Scientist: The target is a toxin from Bacteroidota, or possibly one domain of it: MVTKEVVEAFLKEFHQKLKIFSIIFRDDRGKNAQTLAELEITPKYRETVIKEIKVEDYCQGPIVDTLNHMGDMWVFGKDIKGQEVYIKISLGQENTNTICVSFHIAEYKMNYKFKGEKQ

The starting design is a 65-residue minibinder: NDDAEAYRFARRFLRRLKEEDDDDDDNASTRNRRAAKLWKALKANGFDSKSPAFRNALLRLFGDD

Structure prediction before any mutation:
Amino acid sequence: MVTKEVVEAFLKEFHQKLKIFSIIFRDDRGKNAQTLAELEITPKYRETVIKEIKVEDYCQGPIVDTLNHMGDMWVFGKDIKGQEVYIKISLGQENTNTICVSFHIAEYKMNYKFKGEKQ
Amino acid sequence: NDDAEAYRFARRFLRRLKEEDDDDDDNASTRNRRAAKLWKALKANGFDSKSPAFRNALLRLFGDD
């Protein structure tokens, strides 16, 4: 059961850690460079998008990370140049950097559980 | 007060870490390594990682302008 308050608490921690640690992007198969080229955006702009993630952007999570020791993963969606972009992030361990696990154009329309509730 | 104590410790630790460090490039890897070492050092010296004093010290030293 994921409430708006739970997502807000996660984002508070995530944004604080972003001010302390630089976020690391998983680029195991070159997908980060490929997505940046497709969207015609810079790595710097991508970081700005992630820093601006809000509760209204929430789609899914927490997703338990049993394989990679990154901690729970959370999925958000953002519109970039008219394209819906799938963003999966993690806080990492307590004393480590934050991680962007996925950043790519969404294959299917995403569901925003809390969009429209803020006002 | 707690904020001042944490910050003074953190500032001294980070300065010494930078003086001993072979790599003083301003990149994500160096920033993340230094932040991790400072976080660990603050905990080892009795500061609570959930406290405002702990977090504010790190934010002052690593936070973007």

Where do they meet?

Colleague: Mainly around target Ile20 and Phe21. The binder's third helix covers Ile20 with Leu58, Leu59 and Phe62, while its second meets Phe21 with Asn32, Ala35 and Trp39. Binder Arg31 hydrogen-bonds to the target backbone, and salt bridges reach target Glu13, Lys51 and Glu94. These structures and every verdict on binding are computed, not measured.

Scientist: The first step is A36S, in the second helix. What does it do?

Colleague: The alanine only grazes target Phe21 and Asn95. Serine is predicted to improve binding, and this variant becomes the baseline. Its hydroxyl hydrogen-bonds to the backbone of Asn95, probably adding an anchor with little extra bulk.

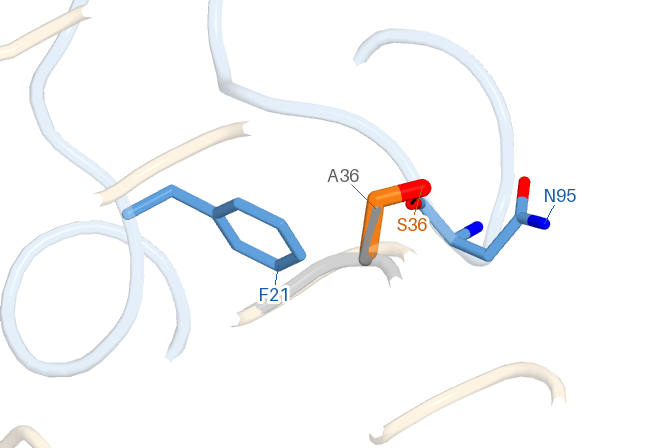
A36S beside target Phe21 and Asn95, with the old side chain gray, the new one orange and target residues blue. Only one of the repeated predictions is pictured each time, with dashes for its possible hydrogen bonds; only those that persist from model to model count as bonds in the text.

Scientist: What about A35W, R55Y and F62Y together?

Colleague: Ala35 rests on target Phe21 and Phe62 on Ile20, while Arg55 engages target Glu13 and Gln16. The variant is a far poorer predicted binder and is dropped. It has no reliable placement on the target, so contacts cannot assign blame.

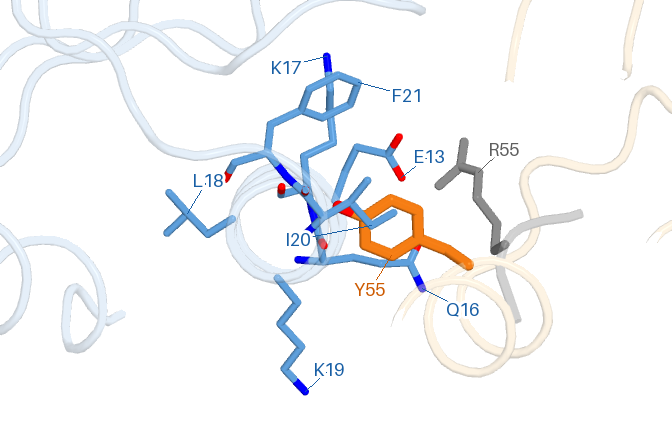
R55Y overlaid on the baseline's pose, near target Glu13, Gln16 and Ile20.

Scientist: And S49E, in the loop between those helices?

Colleague: Ser49 hydrogen-bonds to target Glu94. Glutamate is predicted to impair binding, so serine stays. The replacement brings two negative charges together, which likely repel, and binder Trp39 also loses its hydrogen bond to Glu94.

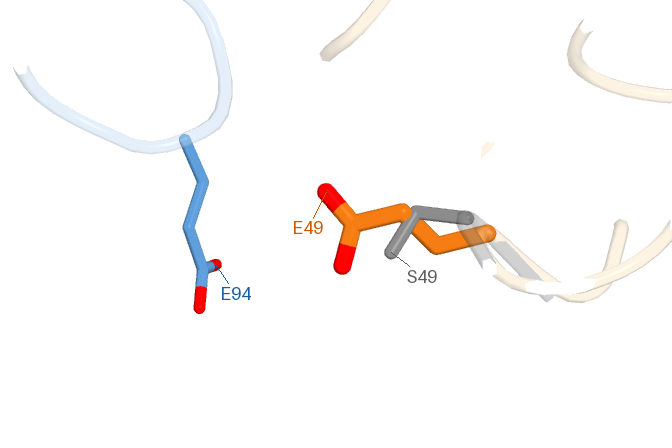
S49E beside target Glu94.

Scientist: How does N32S fare?

Colleague: Asn32 nestles against target Phe21, Ser22 and Asn97 and hydrogen-bonds to Ser22's backbone. This variant is predicted to bind far worse and is set aside. Serine bonds instead to Asn97 and Phe21's backbone, while binder Arg31 loses its bond to target Ile20. The shorter side chain apparently cannot preserve the original fit.

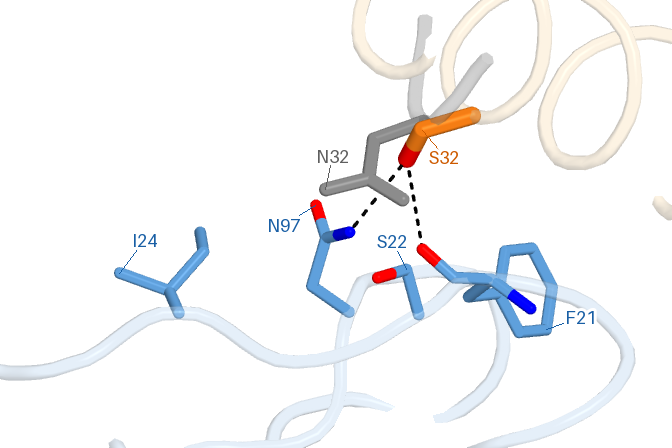
N32S among target Phe21, Ser22, Ile24 and Asn97.

Scientist: What happens with S36N?

Colleague: Ser36 holds the backbone of target Asn95. Asparagine is predicted to diminish binding sharply, so serine remains. The backbone bond survives, but binder Lys40 loses contact with Asn95, suggesting that the larger residue disturbs its neighbours.

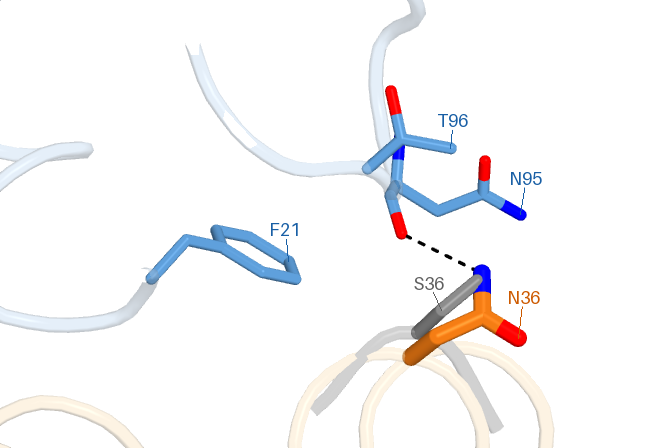
S36N near target Phe21, Asn95 and Thr96.

Scientist: And D64S, in the binder's tail?

Colleague: Asp64 pairs with target Lys51 in the starting design, but in this baseline it only brushes Lys19. The replacement is predicted to be harmless, though it is not adopted. Serine makes no lasting contact, so the charge seems dispensable.

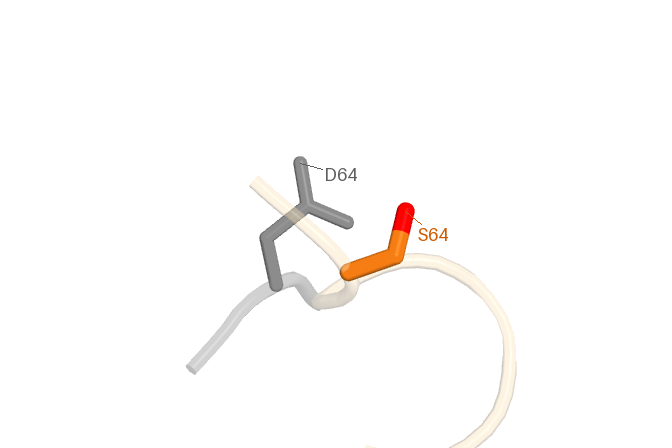
D64S, with no target residue close enough to draw.

Scientist: What does R55Y do alone?

Colleague: Arg55, in the third helix, forms a salt bridge with target Glu13 and a hydrogen bond with Gln16. Tyrosine is predicted to be very harmful, and arginine stays. The new residue hydrogen-bonds to Glu13 and lies against target Gln16, Lys17 and Ile20, but the charge pairing is gone and binder Asn32 loses some packing. The new contacts presumably cannot make up for that.

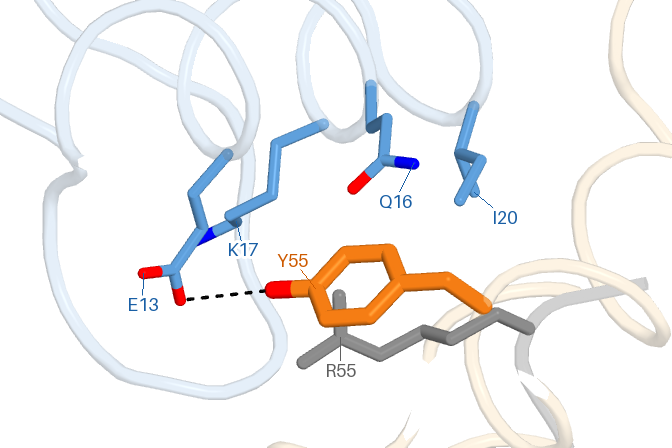
R55Y with target Glu13, Gln16, Lys17 and Ile20.

Scientist: What about N45K, in the second helix?

Colleague: Asn45 has no consistent contact with the target. The lysine variant is a better predicted binder and becomes the baseline. Lysine has none either, so contacts don't explain the gain, although it generally suits helices better than asparagine does.

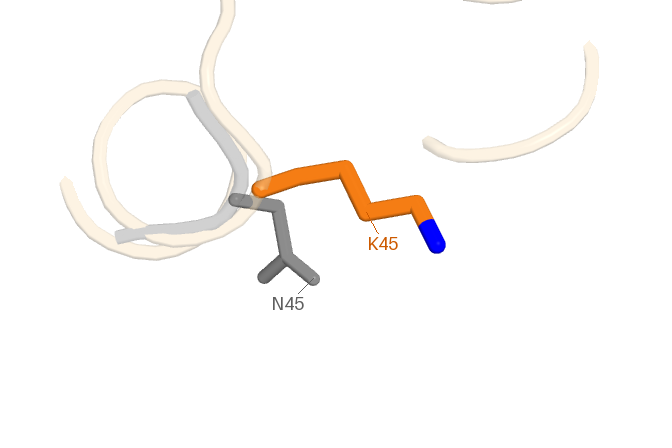
N45K, with no target residue within drawing range.

Scientist: Suppose A35G, G63S and D64L come together?

Colleague: Ala35 sits on target Phe21, Gly63 skims target Lys19, and in this baseline Asp64 pairs with target Lys51. The combination is predicted to impair binding severely and is discarded. No dependable bound arrangement emerges, and this step cannot separate the three effects.

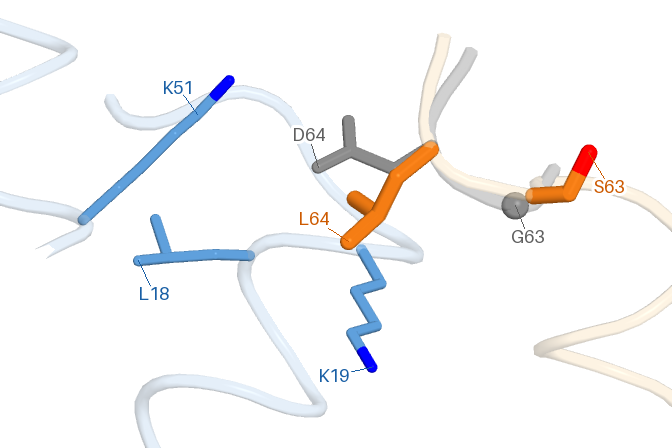
D64L and G63S overlaid on the baseline's pose, near target Leu18, Lys19 and Lys51.

Scientist: And S29E?

Colleague: Ser29, in the second helix, has no regular partner on the target. Predicted binding is essentially unchanged, and the baseline stands. Glutamate finds no partner either, which may be why it matters so little.

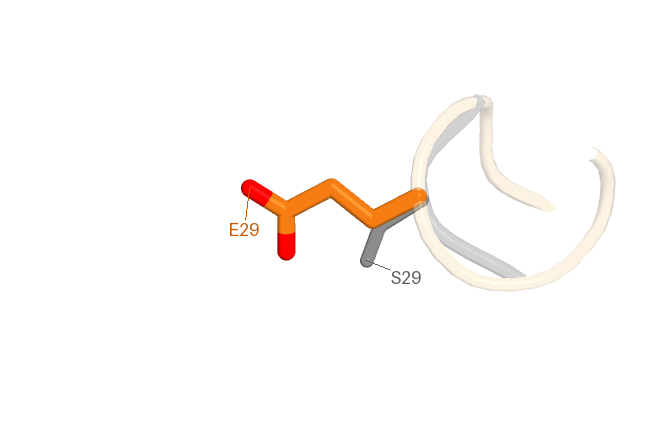
S29E, with no target residue near enough to show.

Scientist: What does D64L do by itself?

Colleague: It removes the aspartate that pairs with target Lys51. The variant is predicted to bind far worse and is rejected. It cannot be placed with confidence. Since serine was tolerated on an earlier baseline, lost charge alone is an unlikely cause; a greasy side chain may suit this polar tail poorly.

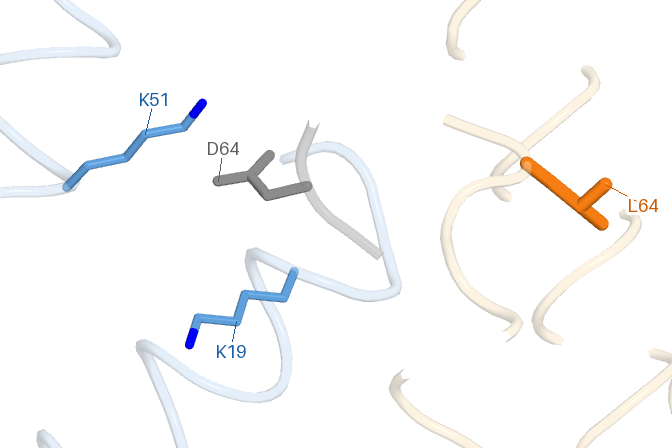
D64L overlaid on the baseline's pose, near target Lys19 and Lys51.

Scientist: How about S29E with the loop replacements F47Y and D65Q?

Colleague: None of the three old residues touches the target consistently. Together the replacements are predicted to be helpful, and all enter the baseline. Only Gln65 reaches the target, lightly brushing Leu18, Lys19 and Lys51, which hardly explains the gain. S29E alone was neutral, and no single replacement can take the credit.

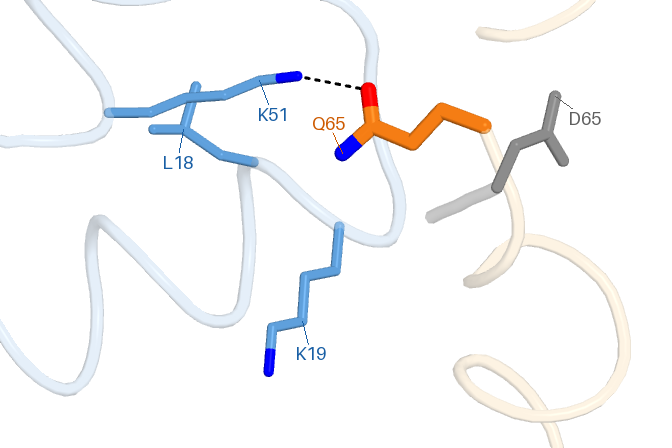
D65Q near target Leu18, Lys19 and Lys51.

Scientist: What comes of S36H?

Colleague: Ser36 still bonds to the backbone of target Asn95. Histidine gives a much poorer predicted binder and is not kept. It retains that bond and leans on Asn95, but binder Lys40 loses its contact there, just as with asparagine. Size again looks like the problem.

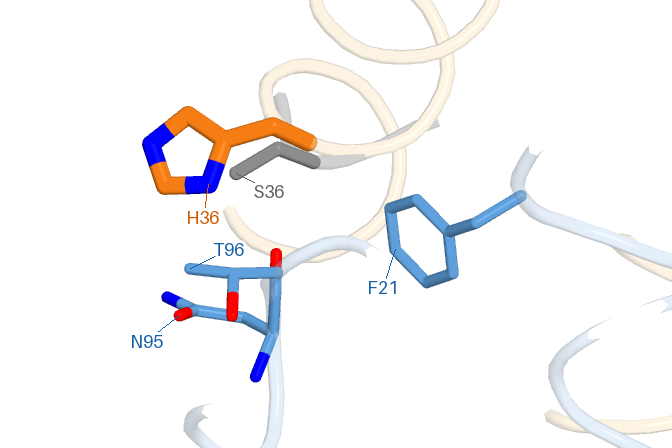
S36H near target Phe21, Asn95 and Thr96.

Scientist: And A35I?

Colleague: Ala35's methyl group lies against target Phe21. Isoleucine is predicted to diminish binding greatly, so alanine stays. The larger residue touches both Ile20 and Phe21, but binder Arg31 loses its bond to target Lys19, and binder Arg55 and Leu59 lose packing against target Gln16. The bulk probably wedges the surfaces apart.

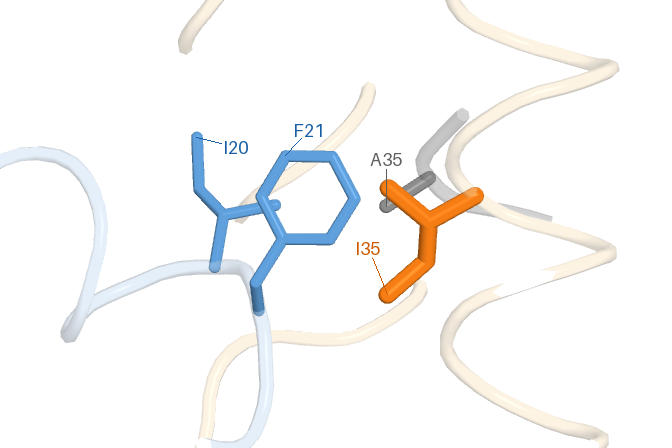
A35I beside target Ile20 and Phe21.

Scientist: What about K43R, in the second helix?

Colleague: Lys43 forms a salt bridge with target Glu94. Arginine is predicted to bind about equally well, and the baseline keeps lysine. The bridge persists, as one might expect of another positive side chain, though binder Leu59 loses contact with target Gln16.

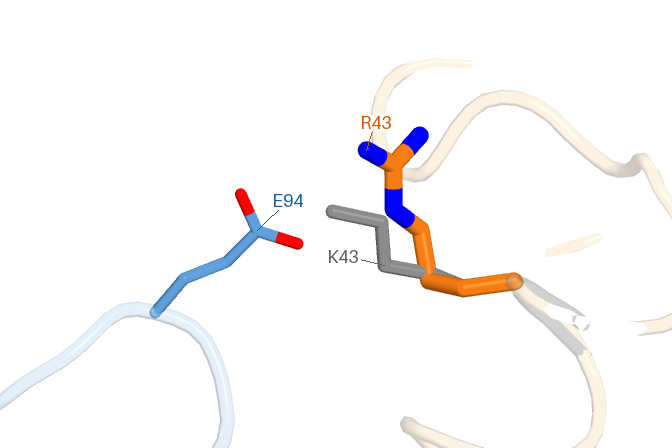
K43R beside target Glu94.

Scientist: How do N32Y, A35V and F62E fare together?

Colleague: Asn32 fits against target Phe21, Ser22 and Asn97, Ala35 against Phe21, and Phe62 against Ile20. This set is predicted to be very harmful and is left behind. There is no trustworthy complex to inspect. Crowding near Phe21 and a charge beside Ile20 are both plausible causes, but neither is isolated.

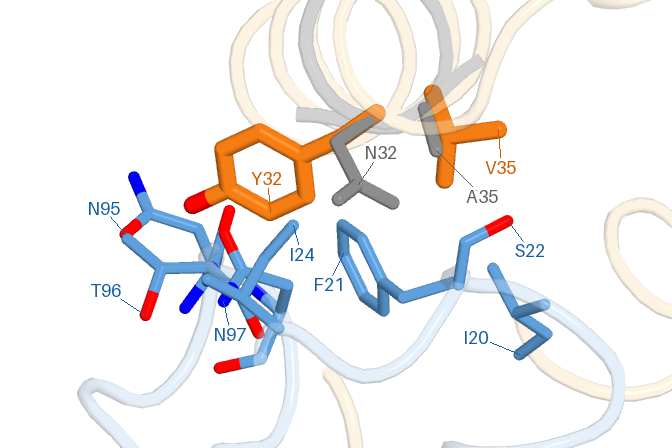
N32Y and A35V overlaid on the baseline's pose, near target Ile20, Phe21, Ser22 and Asn97.

Scientist: And K43M?

Colleague: That removes the charge Lys43 offers target Glu94. It is predicted to be harmless, with no gain, so the baseline holds. Methionine only grazes Glu94, and binder Trp39 loses its hydrogen bond there, suggesting that neither interaction is essential.

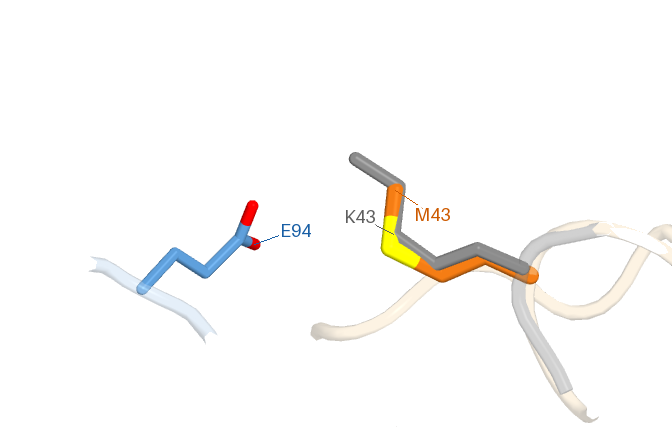
K43M beside target Glu94.

Scientist: Which design ranks best overall?

Colleague: The one carrying S29E, A36S, N45K, F47Y and D65Q: NDDAEAYRFARRFLRRLKEEDDDDDDNAETRNRRASKLWKALKAKGYDSKSPAFRNALLRLFGDQ

It is a far better predicted binder than the start, and its interface is modelled with confidence.

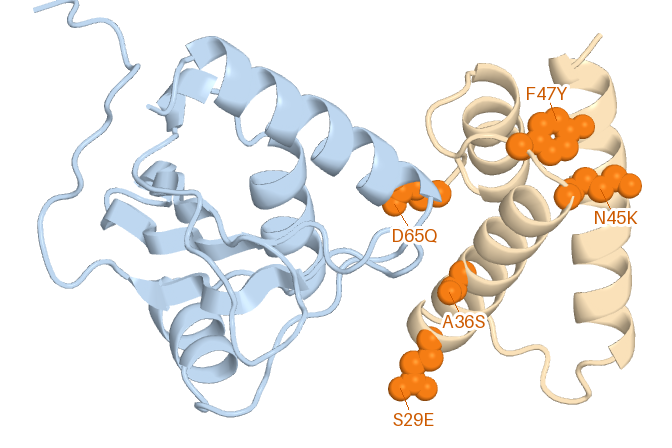
The final complex, with the target pale blue, the binder pale orange and side chains that differ from the start as orange spheres.

Scientist: So what does this target want from a binder?

Colleague: The predictions favor a close fit around target Ile20 and Phe21. Binder Leu58, Leu59, Phe62 and Trp39 supply the hydrophobic cover, and Arg31 grips the target backbone, although none was varied alone. Nearby, they favor a small alanine at binder position 35, asparagine at 32 for the backbone of target Ser22, and a compact serine at 36 for that of Asn95.

At the edges, they favor arginine at 55 facing target Glu13 and a neutral hydrogen-bonding serine at 49 facing Glu94, while positions 29 and 43 are tolerant. They argue against extra bulk at 35 or 36, serine at 32, negative charge at 49, tyrosine at 55 and leucine at 64. On this surface, a side chain that adds contacts can still lower predicted binding when its neighbours lose theirs.